# Strand, Helix, Loop: Designing a Binder for a Bacterial Acetyltransferase

## The starting design

The target is a GNAT family acetyltransferase from Cutibacterium avidum, possibly one domain of a longer protein. Enzymes of this family typically move an acetyl group from acetyl-CoA onto another molecule. The binder is an 87-residue minibinder.

Target sequence: MEGLLDRVDQVRCARIDDELIGFSRAISDGVQVALIQDLLVHPKWQRHGIGRHLLTSMMEHYSGLRQIVLLSDDIPEIVAFYESCGLHDIAREEGKAFVGYLYE

Starting binder sequence: KISFEDVTISGDDSKTFSEDEKSVLFDIFQFFKKIAEEYKDKDERFKKKISRRLNKLVAAMENNDDEEVVKEVFKTASAITRILKLQ

Predicted starting complex, target first:
């Protein structure tokens, strides 16, 4: 039996009449940290609270962990959205985050 | 009426997706396809990139390669995230 490590993605979906109009995805080690990798809402349905619901549902699921993390473009409206959901901009905490791109 | 649902998707390649997991993955594929069609005329680079990603996803689904399906879904999500933020 060969096996990949068991990896479990948490997905949150938003629908209208069975049509998916948004979703979010996260991965976690189950003990310390969760990384939100996606939070997407169809442009026609943005500003209806869907993104907030998807994100807060994910944060509630992982509420027992030490931290939840995501990467975002530095766009004021996006930053304000995440801060309004209780996340903190690491730059305002006098910290830095680093990313390496490992594919060629 | 907007509804919300919670889904857990396993990445273990020794396990086949449940019918519920397959349904969610197909709905995500349709969501990507709809966005690609609605934005295809606004950015040629977006069209080419997303079309290539969707073709790989379809191939994975046709081969019943569950691990590759999960991989291609999330690669496509990443590509779309960047394009939507450029709106």
């Amino acid at each position: 039996m060969e096996g990949l490590l068991d990896r479990v993605d948490q997905v949150r979906c938003a629908r209208i009449d069975d049509e998916l109009i948004g979703f979010s995805r996260a991965i976690s080690d189950g003990v310390q940290v969760a990384l939100i990798q996606d939070l997407l809402v169809h442009p026609k349905w943005q500003r209806h609270g869907i993104g907030r619901h998807l994100l807060t549902s994910m944060m509630e699921h992982y509420s027992g962990l030490r931290q939840i993390v995501l990467l975002s473009d530095d766009i004021p409206e996006i930053v304000a959205f995440y801060e309004s959901c209780g996340l903190h901009d690491i730059a305002r905490e006098e910290g830095k985050a680093f990313v390496g791109y490992l594919y060629e | 009426k907007i509804s919300f649902e919670d889904v857990t998707i396993s990445g273990d390649d020794s396990k086949t997706f449940s019918e519920d997991e397959k349904s969610v993955l197909f709905d995500i594929f349709q969501f990507f396809k709809k966005i690609a069609e609605e934005y295809k005329d606004k950015d040629e680079r977006f069209k080419k990139k997303i079309s290539r990603r969707l073709n790989k996803l379809v191939a994975a689904m046709e081969n019943n390669d569950d691990e590759e399906v999960v991989k291609e879904v999330f690669k496509t999500a990443s590509a779309i995230t960047r394009i939507l933020k450029l709106q």

Every structure and every effect on binding described here is computed from modelled complexes; nothing was measured.

In the starting model, the binder's first strand lies along a target strand, sharing backbone hydrogen bonds with target Arg7, Asp9, Val11, Cys13 and Arg15. Binder Glu5 and Asp27 form salt bridges with target Arg15. Behind the strand, helix 1 sets Ile28, Phe31 and Phe32 against a greasy strip that includes target Leu20 and Phe23, while binder Lys34 pairs with target Glu19. Helix 3 adds Phe74, Ala77 and Leu84.

Each round applies its substitutions together to the incumbent, the best design so far.

## The paired strand and the helix faces

Q: What happens with Ile9Val on the binder's strand and Ala77Val on helix 3?

A: Predicted binding is weaker, so the incumbent stays. Ile9 had touched target Val11 and shared backbone hydrogen bonding with target Asp9, while Ala77 rested on target Phe23. The new model has no trustworthy placement, so its contacts can't be read. Extra bulk at 77 may be part of the problem.

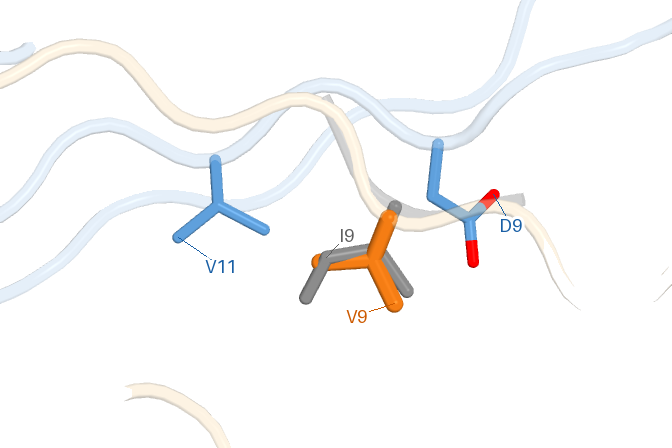
Close-up of Ile9Val near target Asp9 and Val11, with the old side chain gray, the new one orange and the target's residues blue. These views use one predicted model apiece and draw its polar contacts as dashes; the text counts only contacts that most of the models share.

Q: Does it help to combine Ser10Ala on the strand, Ile35Lys on helix 1 and Glu67Leu on helix 3?

A: The trio is expected to hurt, and the incumbent is kept. All three original side chains only grazed the target, near Arg7, His42 and Leu4 respectively. The new pose is too uncertain to interpret. One plausible cost is lysine's charge replacing a greasy isoleucine.

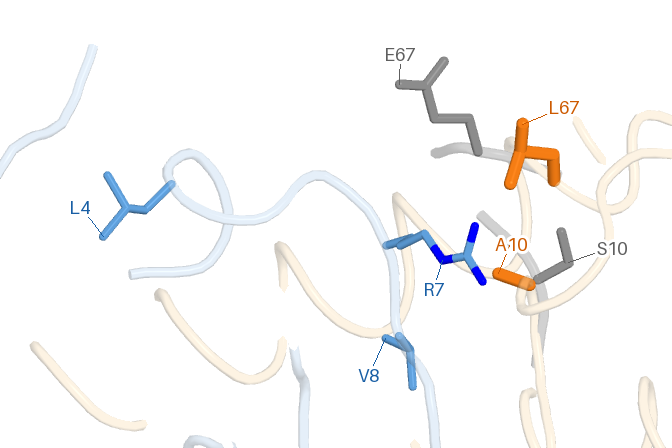
Close-up of Ser10Ala and Glu67Leu near target Leu4, Arg7 and Val8.

Q: How do Glu5Asp on the strand and Phe31Ile on helix 1 fare?

A: Computed binding goes down sharply; the incumbent holds. Phe31 had spread over target residues from Leu20 to Phe23, plus Leu40 and His42, and Glu5 had paired with target Arg15. No reliable pose replaces them. Isoleucine is smaller than phenylalanine and branches beside the backbone, so it may cover that surface poorly.

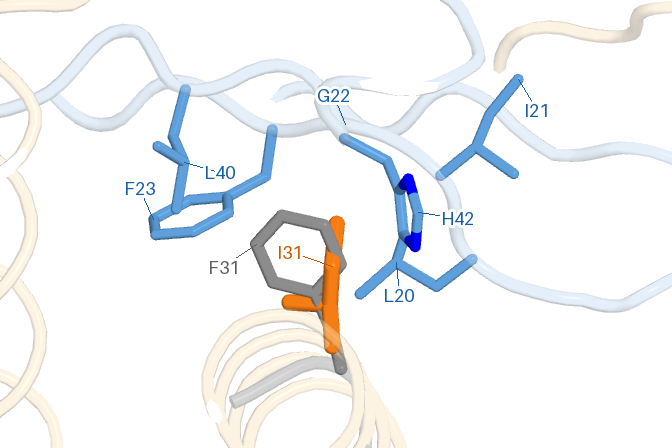
Close-up of Phe31Ile near target Leu20, Ile21, Gly22, Phe23, Leu40 and His42.

Q: What about Asp6Tyr on the strand with Val24Gln on helix 1?

A: Predicted affinity is much lower, and the incumbent remains. Asp6 had formed a salt bridge with target Arg12; Val24 had made only light contact with target Cys13 and Arg15. The model gives no dependable view of the replacements, but tyrosine's bulk may be hard to fit at position 6.

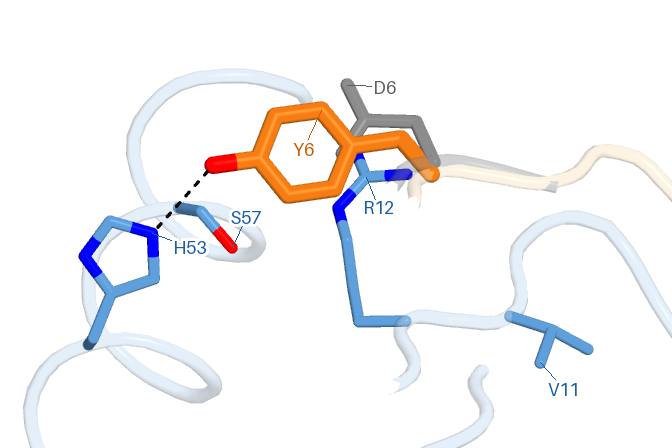
Close-up of Asp6Tyr near target Val11, Arg12, His53 and Ser57.

## Helix 1 and the surroundings of Arg15

Q: Can helix 1 take Phe31Leu and Lys34Arg?

A: Yes, by the model's account: predicted binding is stronger, and this pair becomes the incumbent. Leu31 gives up target Gly22 and Leu40 but keeps Leu20, Ile21, Phe23 and His42. Arg34 keeps the salt bridge to target Glu19 and adds a side-chain hydrogen bond to the backbone of target Leu20. Nearby, binder Ile35 now meets target His42 and Pro43. The slimmer leucine may let its neighbours sit closer.

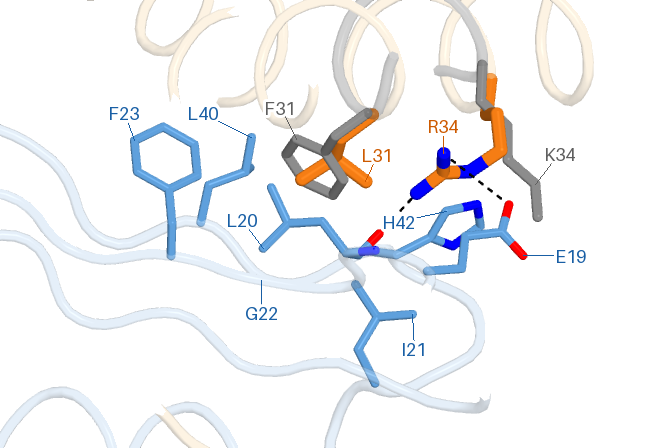
Close-up of Phe31Leu and Lys34Arg near target Glu19, Leu20, Ile21, Gly22, Phe23, Leu40 and His42.

Q: What do Glu5Ser on the strand and Thr81Ile on helix 3 do?

A: The computed affinity is higher, and both are carried forward. Ser5 loses the salt bridge with target Arg15 but still hydrogen-bonds to it, and the backbone pairing with target Cys13 survives. Ile81 now sits against target Asp38 and Leu40, where Thr81 had made only slight contact. The added greasy surface at 81 may outweigh the lost charge pair.

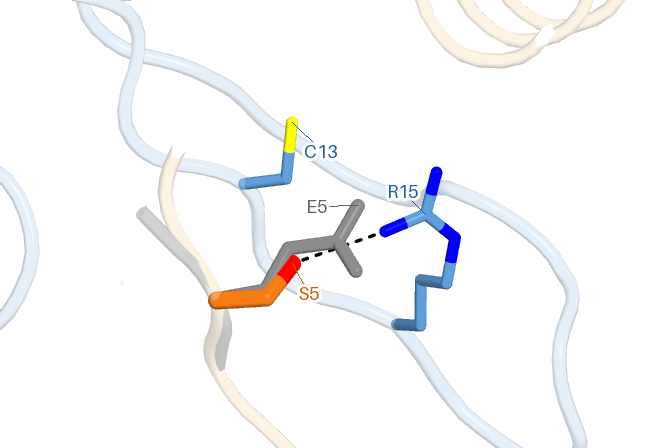
Close-up of Glu5Ser near target Cys13 and Arg15.

Q: Is a longer polar side chain accepted, with Ser5Gln on the strand and Arg82Val on helix 3?

A: Predicted binding is far weaker, so the incumbent stands. Gln5 keeps the hydrogen bonds to target Cys13 and Arg15, and position 82 has no lasting target contact before or after. Elsewhere, binder Val7 and Val24 lose target Val11 and Cys13, and Gly11 loses its backbone pairing with target Arg7. These contacts alone don't explain so large a drop.

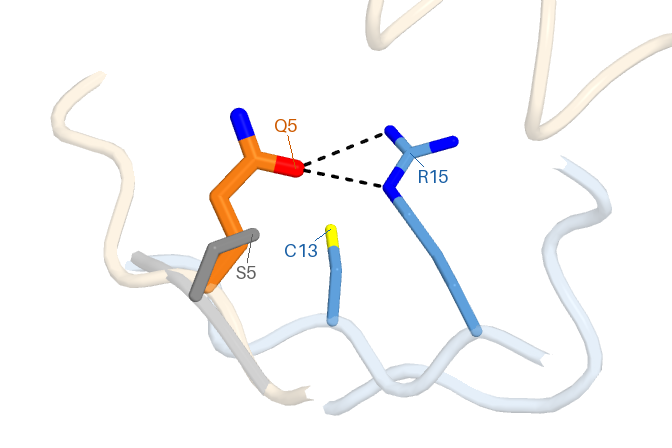
Close-up of Ser5Gln near target Cys13 and Arg15.

## The strand's end, the next loop and the Phe23 patch

Q: How does the design respond to Ile9Arg on the strand and Arg34Tyr on helix 1?

A: This combination is expected to hurt, leaving the incumbent in place. Arg9 reaches target Asp6 but gives up target Val11. Tyr34 touches target Glu19 and His42 and hydrogen-bonds to target Trp45, at the price of the salt bridge. A charged side chain is probably a poor stand-in for isoleucine's greasy contact with Val11.

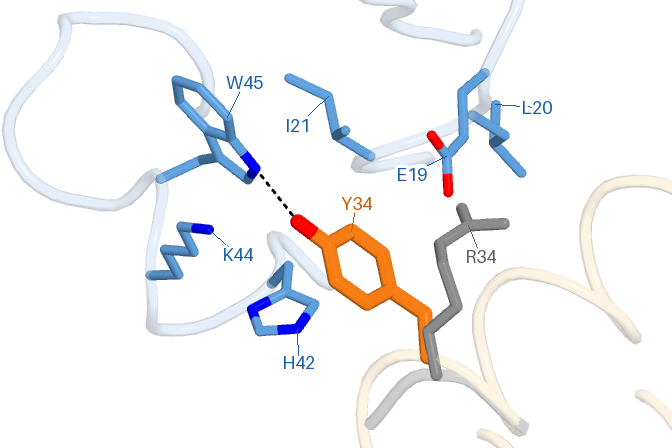
Close-up of Arg34Tyr near target Glu19, Leu20, Ile21, His42, Lys44 and Trp45.

Q: Do Asp12Ile in the loop after the strand and Ile80Val on helix 3 improve matters?

A: Computed binding goes down, and the incumbent is unchanged. Asp12 had sat near target Asp6, a like charge. Ile12 removes that clash of charges but merely skims target Arg7. Val80 does settle against target Leu40, yet binder Phe74 loses target Phe23 and Val24 loses Cys13. A greasy side chain probably gains little beside such charged neighbours.

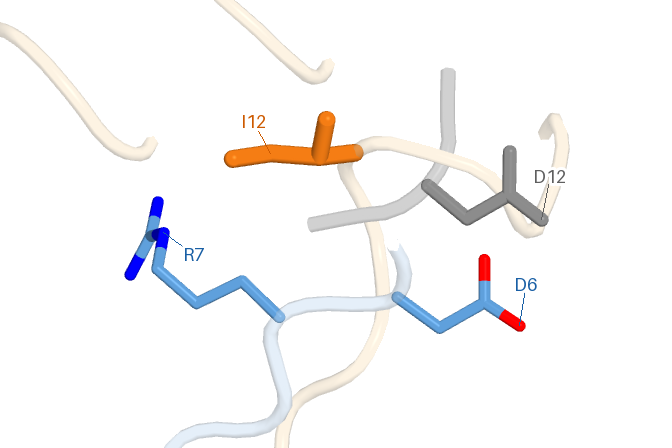
Close-up of Asp12Ile near target Asp6 and Arg7.

Q: What follows from Val24Ala and Ile28Gln on helix 1 with Phe74Met on helix 3?

A: Predicted affinity falls steeply; the incumbent survives. Val24 had touched target Cys13, Ile28 had covered Leu20 and Phe23, and Phe74 had rested on Phe23 and Arg25. The altered interface isn't predicted with confidence. Polar glutamine is likely a poor match for the greasy ground under position 28.

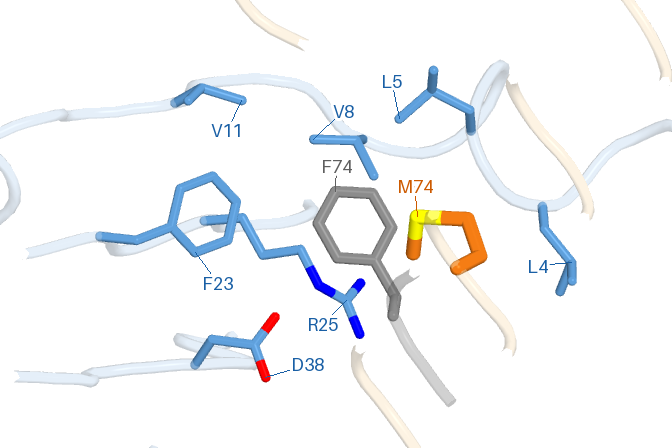
Close-up of Phe74Met near target Leu4, Leu5, Val8, Val11, Phe23, Arg25 and Asp38.

## The strand's side chains and the end of helix 3

Q: What if the strand takes Ser3Thr, Asp6Ser and Thr8Asn together?

A: Predicted binding is stronger, and the trio enters the incumbent. Thr3 keeps its backbone pairing with target Arg15, and Ser6 still lies against target Arg12. Asn8 keeps the hydrogen bond to target Gln10 and gains contact with target Val8. That extra contact may contribute, though the round can't separate the three.

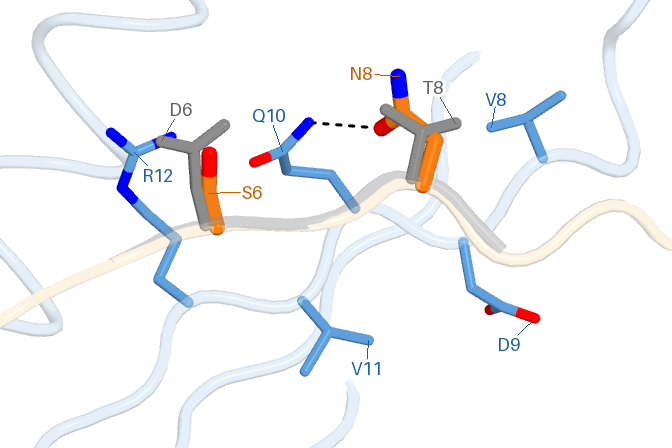
Close-up of Thr8Asn and Asp6Ser near target Val8, Asp9, Gln10, Val11 and Arg12.

Q: Can smaller side chains serve, with Val7Ala on the strand and Phe74Ile on helix 3?

A: The model expects weaker binding, so the incumbent stays put. Ala7 retains the backbone hydrogen bonding with target Val11. Ile74 keeps target Arg25 but loses Phe23, and binder Val24 loses Cys13. Less greasy surface is a reasonable explanation, even though binder Leu86 gains target Leu40 and Pro43.

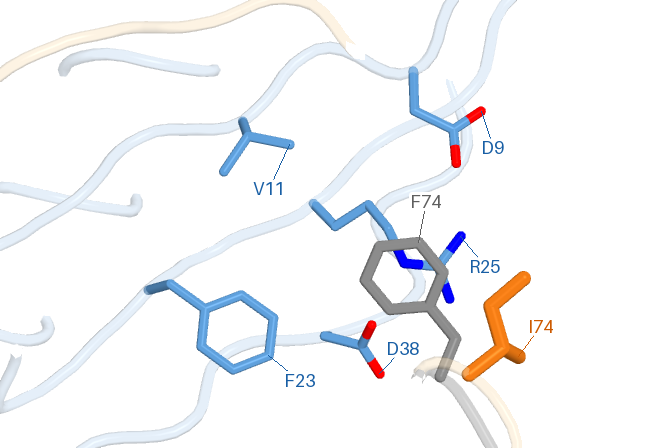
Close-up of Phe74Ile near target Asp9, Val11, Phe23, Arg25 and Asp38.

Q: What comes of Asn8Thr on the strand and Gly11Leu just beyond it?

A: Computed affinity is lower, and the incumbent is retained. Thr8 reproduces Asn8's contacts with target Val8 and Gln10. Leu11 keeps its backbone pairing with target Arg7 and touches that residue, but loses a further backbone hydrogen bond to it. The contacts give no clear reason for the decline.

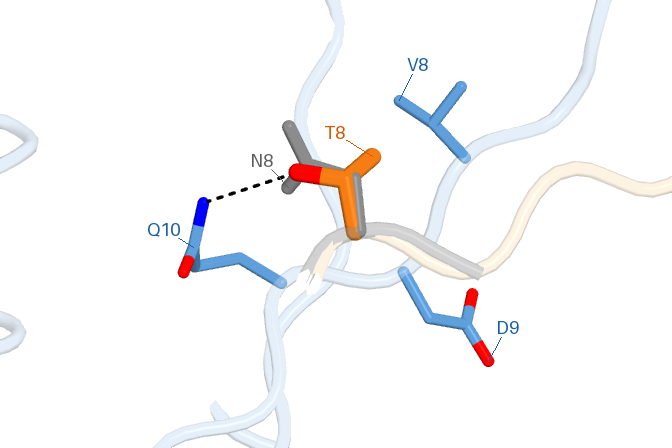
Close-up of Asn8Thr near target Val8, Asp9 and Gln10.

Q: How does Phe74Ile do when joined by Lys85Glu, just after helix 3?

A: Predicted binding is much weaker, and the incumbent is untouched. Ile74 again loses target Phe23. Lys85 had rested on target Ile75; Glu85 moves to Ile78 and ends up near target Asp73. Repulsion between those two negative charges is a likely contributor.

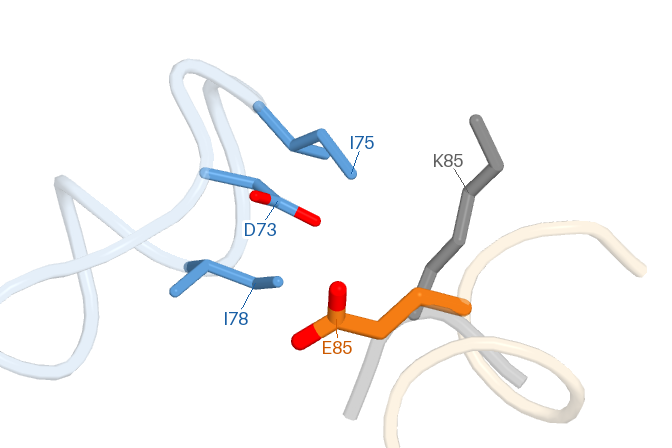
Close-up of Lys85Glu near target Asp73, Ile75 and Ile78.

## The first residues and the edges of the interface

Q: What is the effect of Ile2Val at the start of the chain and Phe17Leu in the loop before helix 1?

A: The pair is expected to help and becomes the incumbent. Val2 still touches target Ile16 and Ile50, position 17 has no lasting target contact either way, and binder Phe74 picks up target Asp9. Those small changes don't really account for the gain.

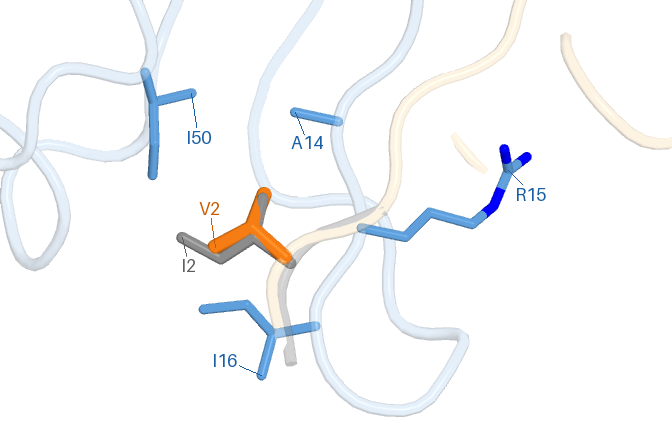
Close-up of Ile2Val near target Ala14, Arg15, Ile16 and Ile50.

Q: Does the design tolerate Lys1Arg, Val24Ala on helix 1 and Ala77Leu on helix 3?

A: Predicted affinity drops heavily, so the incumbent holds its place. Arg1 grazes the same target residues as Lys1. Ala24 loses target Cys13, and Leu77 leans on target Phe23, while binder Ile81 loses Leu40 and Gln87 loses Asp38. Leucine's bulk at 77 may disturb those neighbours.

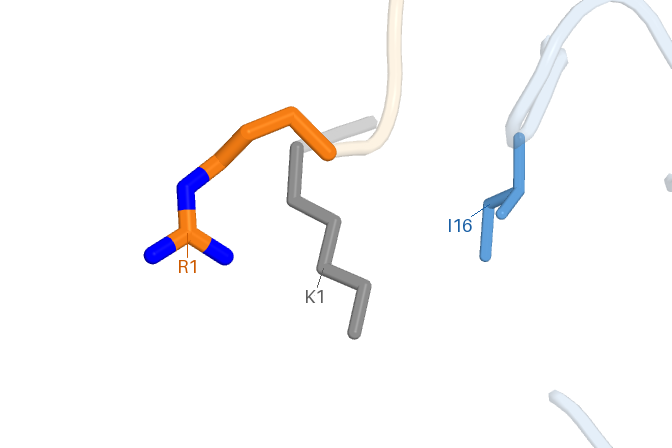
Close-up of Lys1Arg near target Ile16.

Q: Are charges needed at the edges, or will Asp12Ser in the loop and Arg34Gln on helix 1 do?

A: Predicted binding is about the same, and the incumbent is not replaced. Ser12 hydrogen-bonds to target Asp6 and to the backbone of Arg7. Gln34 still hydrogen-bonds to target Glu19 but loses the salt bridge and the link to Leu20. Relief from like charges at 12 may offset the loss at 34.

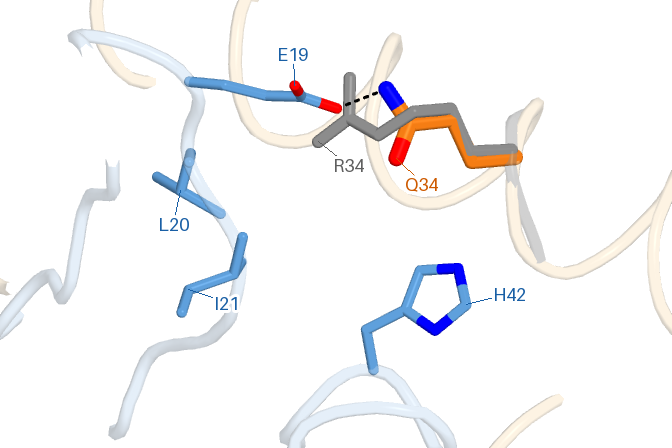
Close-up of Arg34Gln near target Glu19, Leu20, Ile21 and His42.

Q: What do Thr3Trp and Asn8Tyr on the strand do alongside Leu31Val on helix 1?

A: Computed binding goes down by a large margin; the incumbent stays. Thr3 had paired with target Arg15, Asn8 had bonded to Gln10, and Leu31 had covered Leu20, Ile21, Phe23 and His42. The model can't place the new version convincingly. Two large aromatic residues may simply be too bulky for this strand.

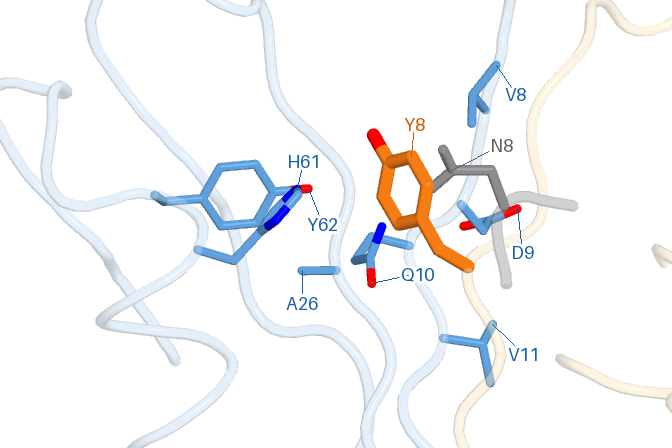
Close-up of Asn8Tyr, laid onto the earlier design's pose, near target Val8, Asp9, Gln10, Val11, Ala26, His61 and Tyr62.

Q: Do larger aromatics, Val2Tyr and Ile9Trp, work at the strand's two ends?

A: Predicted binding is weaker, and the incumbent stands. Tyr2 reaches additional target residues, Ile21, Trp45 and His48, and Trp9 adds Val8. Yet binder Asn8 loses target Val8, and Gly11 loses its hydrogen bonds to Arg7. The added bulk may disrupt the neighbouring strand contacts.

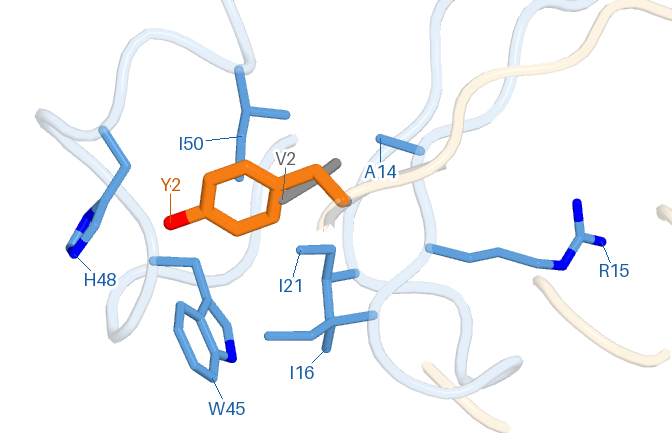
Close-up of Val2Tyr near target Ala14, Arg15, Ile16, Ile21, Trp45, His48 and Ile50.

## The complete interface

The best design is the incumbent that took in Ile2Val and Phe17Leu, and its predicted binding is far stronger than the starting design's.

Final binder sequence: KVTFSSVNISGDDSKTLSEDEKSVLFDIFQLFKRIAEEYKDKDERFKKKISRRLNKLVAAMENNDDEEVVKEVFKTASAIIRILKLQ

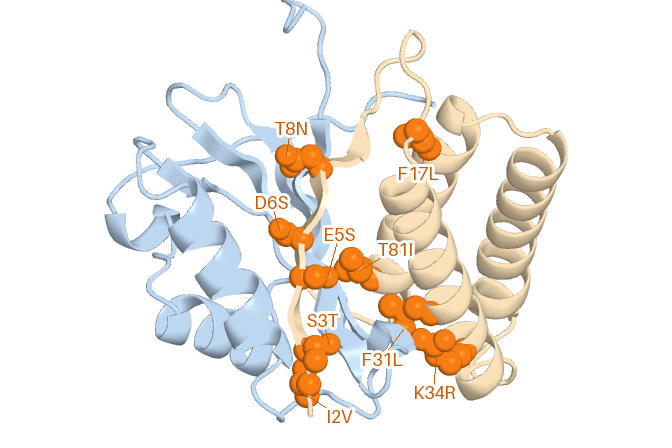
The whole final complex, with the target pale blue, the binder pale orange and the side chains that differ from the start shown as orange spheres.

## What this target wants from a binder

The predictions favor a strand that keeps its backbone pairing with target residues Arg7 to Arg15 and carries modest side chains. Threonine at 3, serine at 5 and 6, and asparagine at 8 all arrived in improved designs. Tryptophan at 3, tyrosine at 6 or 8, and glutamine at 5 arrived in much weaker ones. Isoleucine is the safest choice at 9, since valine, arginine and tryptophan all came with losses. Valine suits position 2 better than tyrosine.

Helix 1 should offer greasy side chains to target Leu20 and Phe23: isoleucine at 28 and leucine at 31, where isoleucine and valine accompanied large drops. Valine at 24 looks preferable to alanine or glutamine. Position 34 wants a polar partner for target Glu19, and arginine or glutamine seems workable.

On helix 3, the predictions favor phenylalanine at 74, small alanine at 77 and isoleucine at 81. Avoid negative charge at 85, near target Asp73, and greasy bulk at 12, near Asp6. Because substitutions were always tested in groups, these remain leanings for single positions, not proof.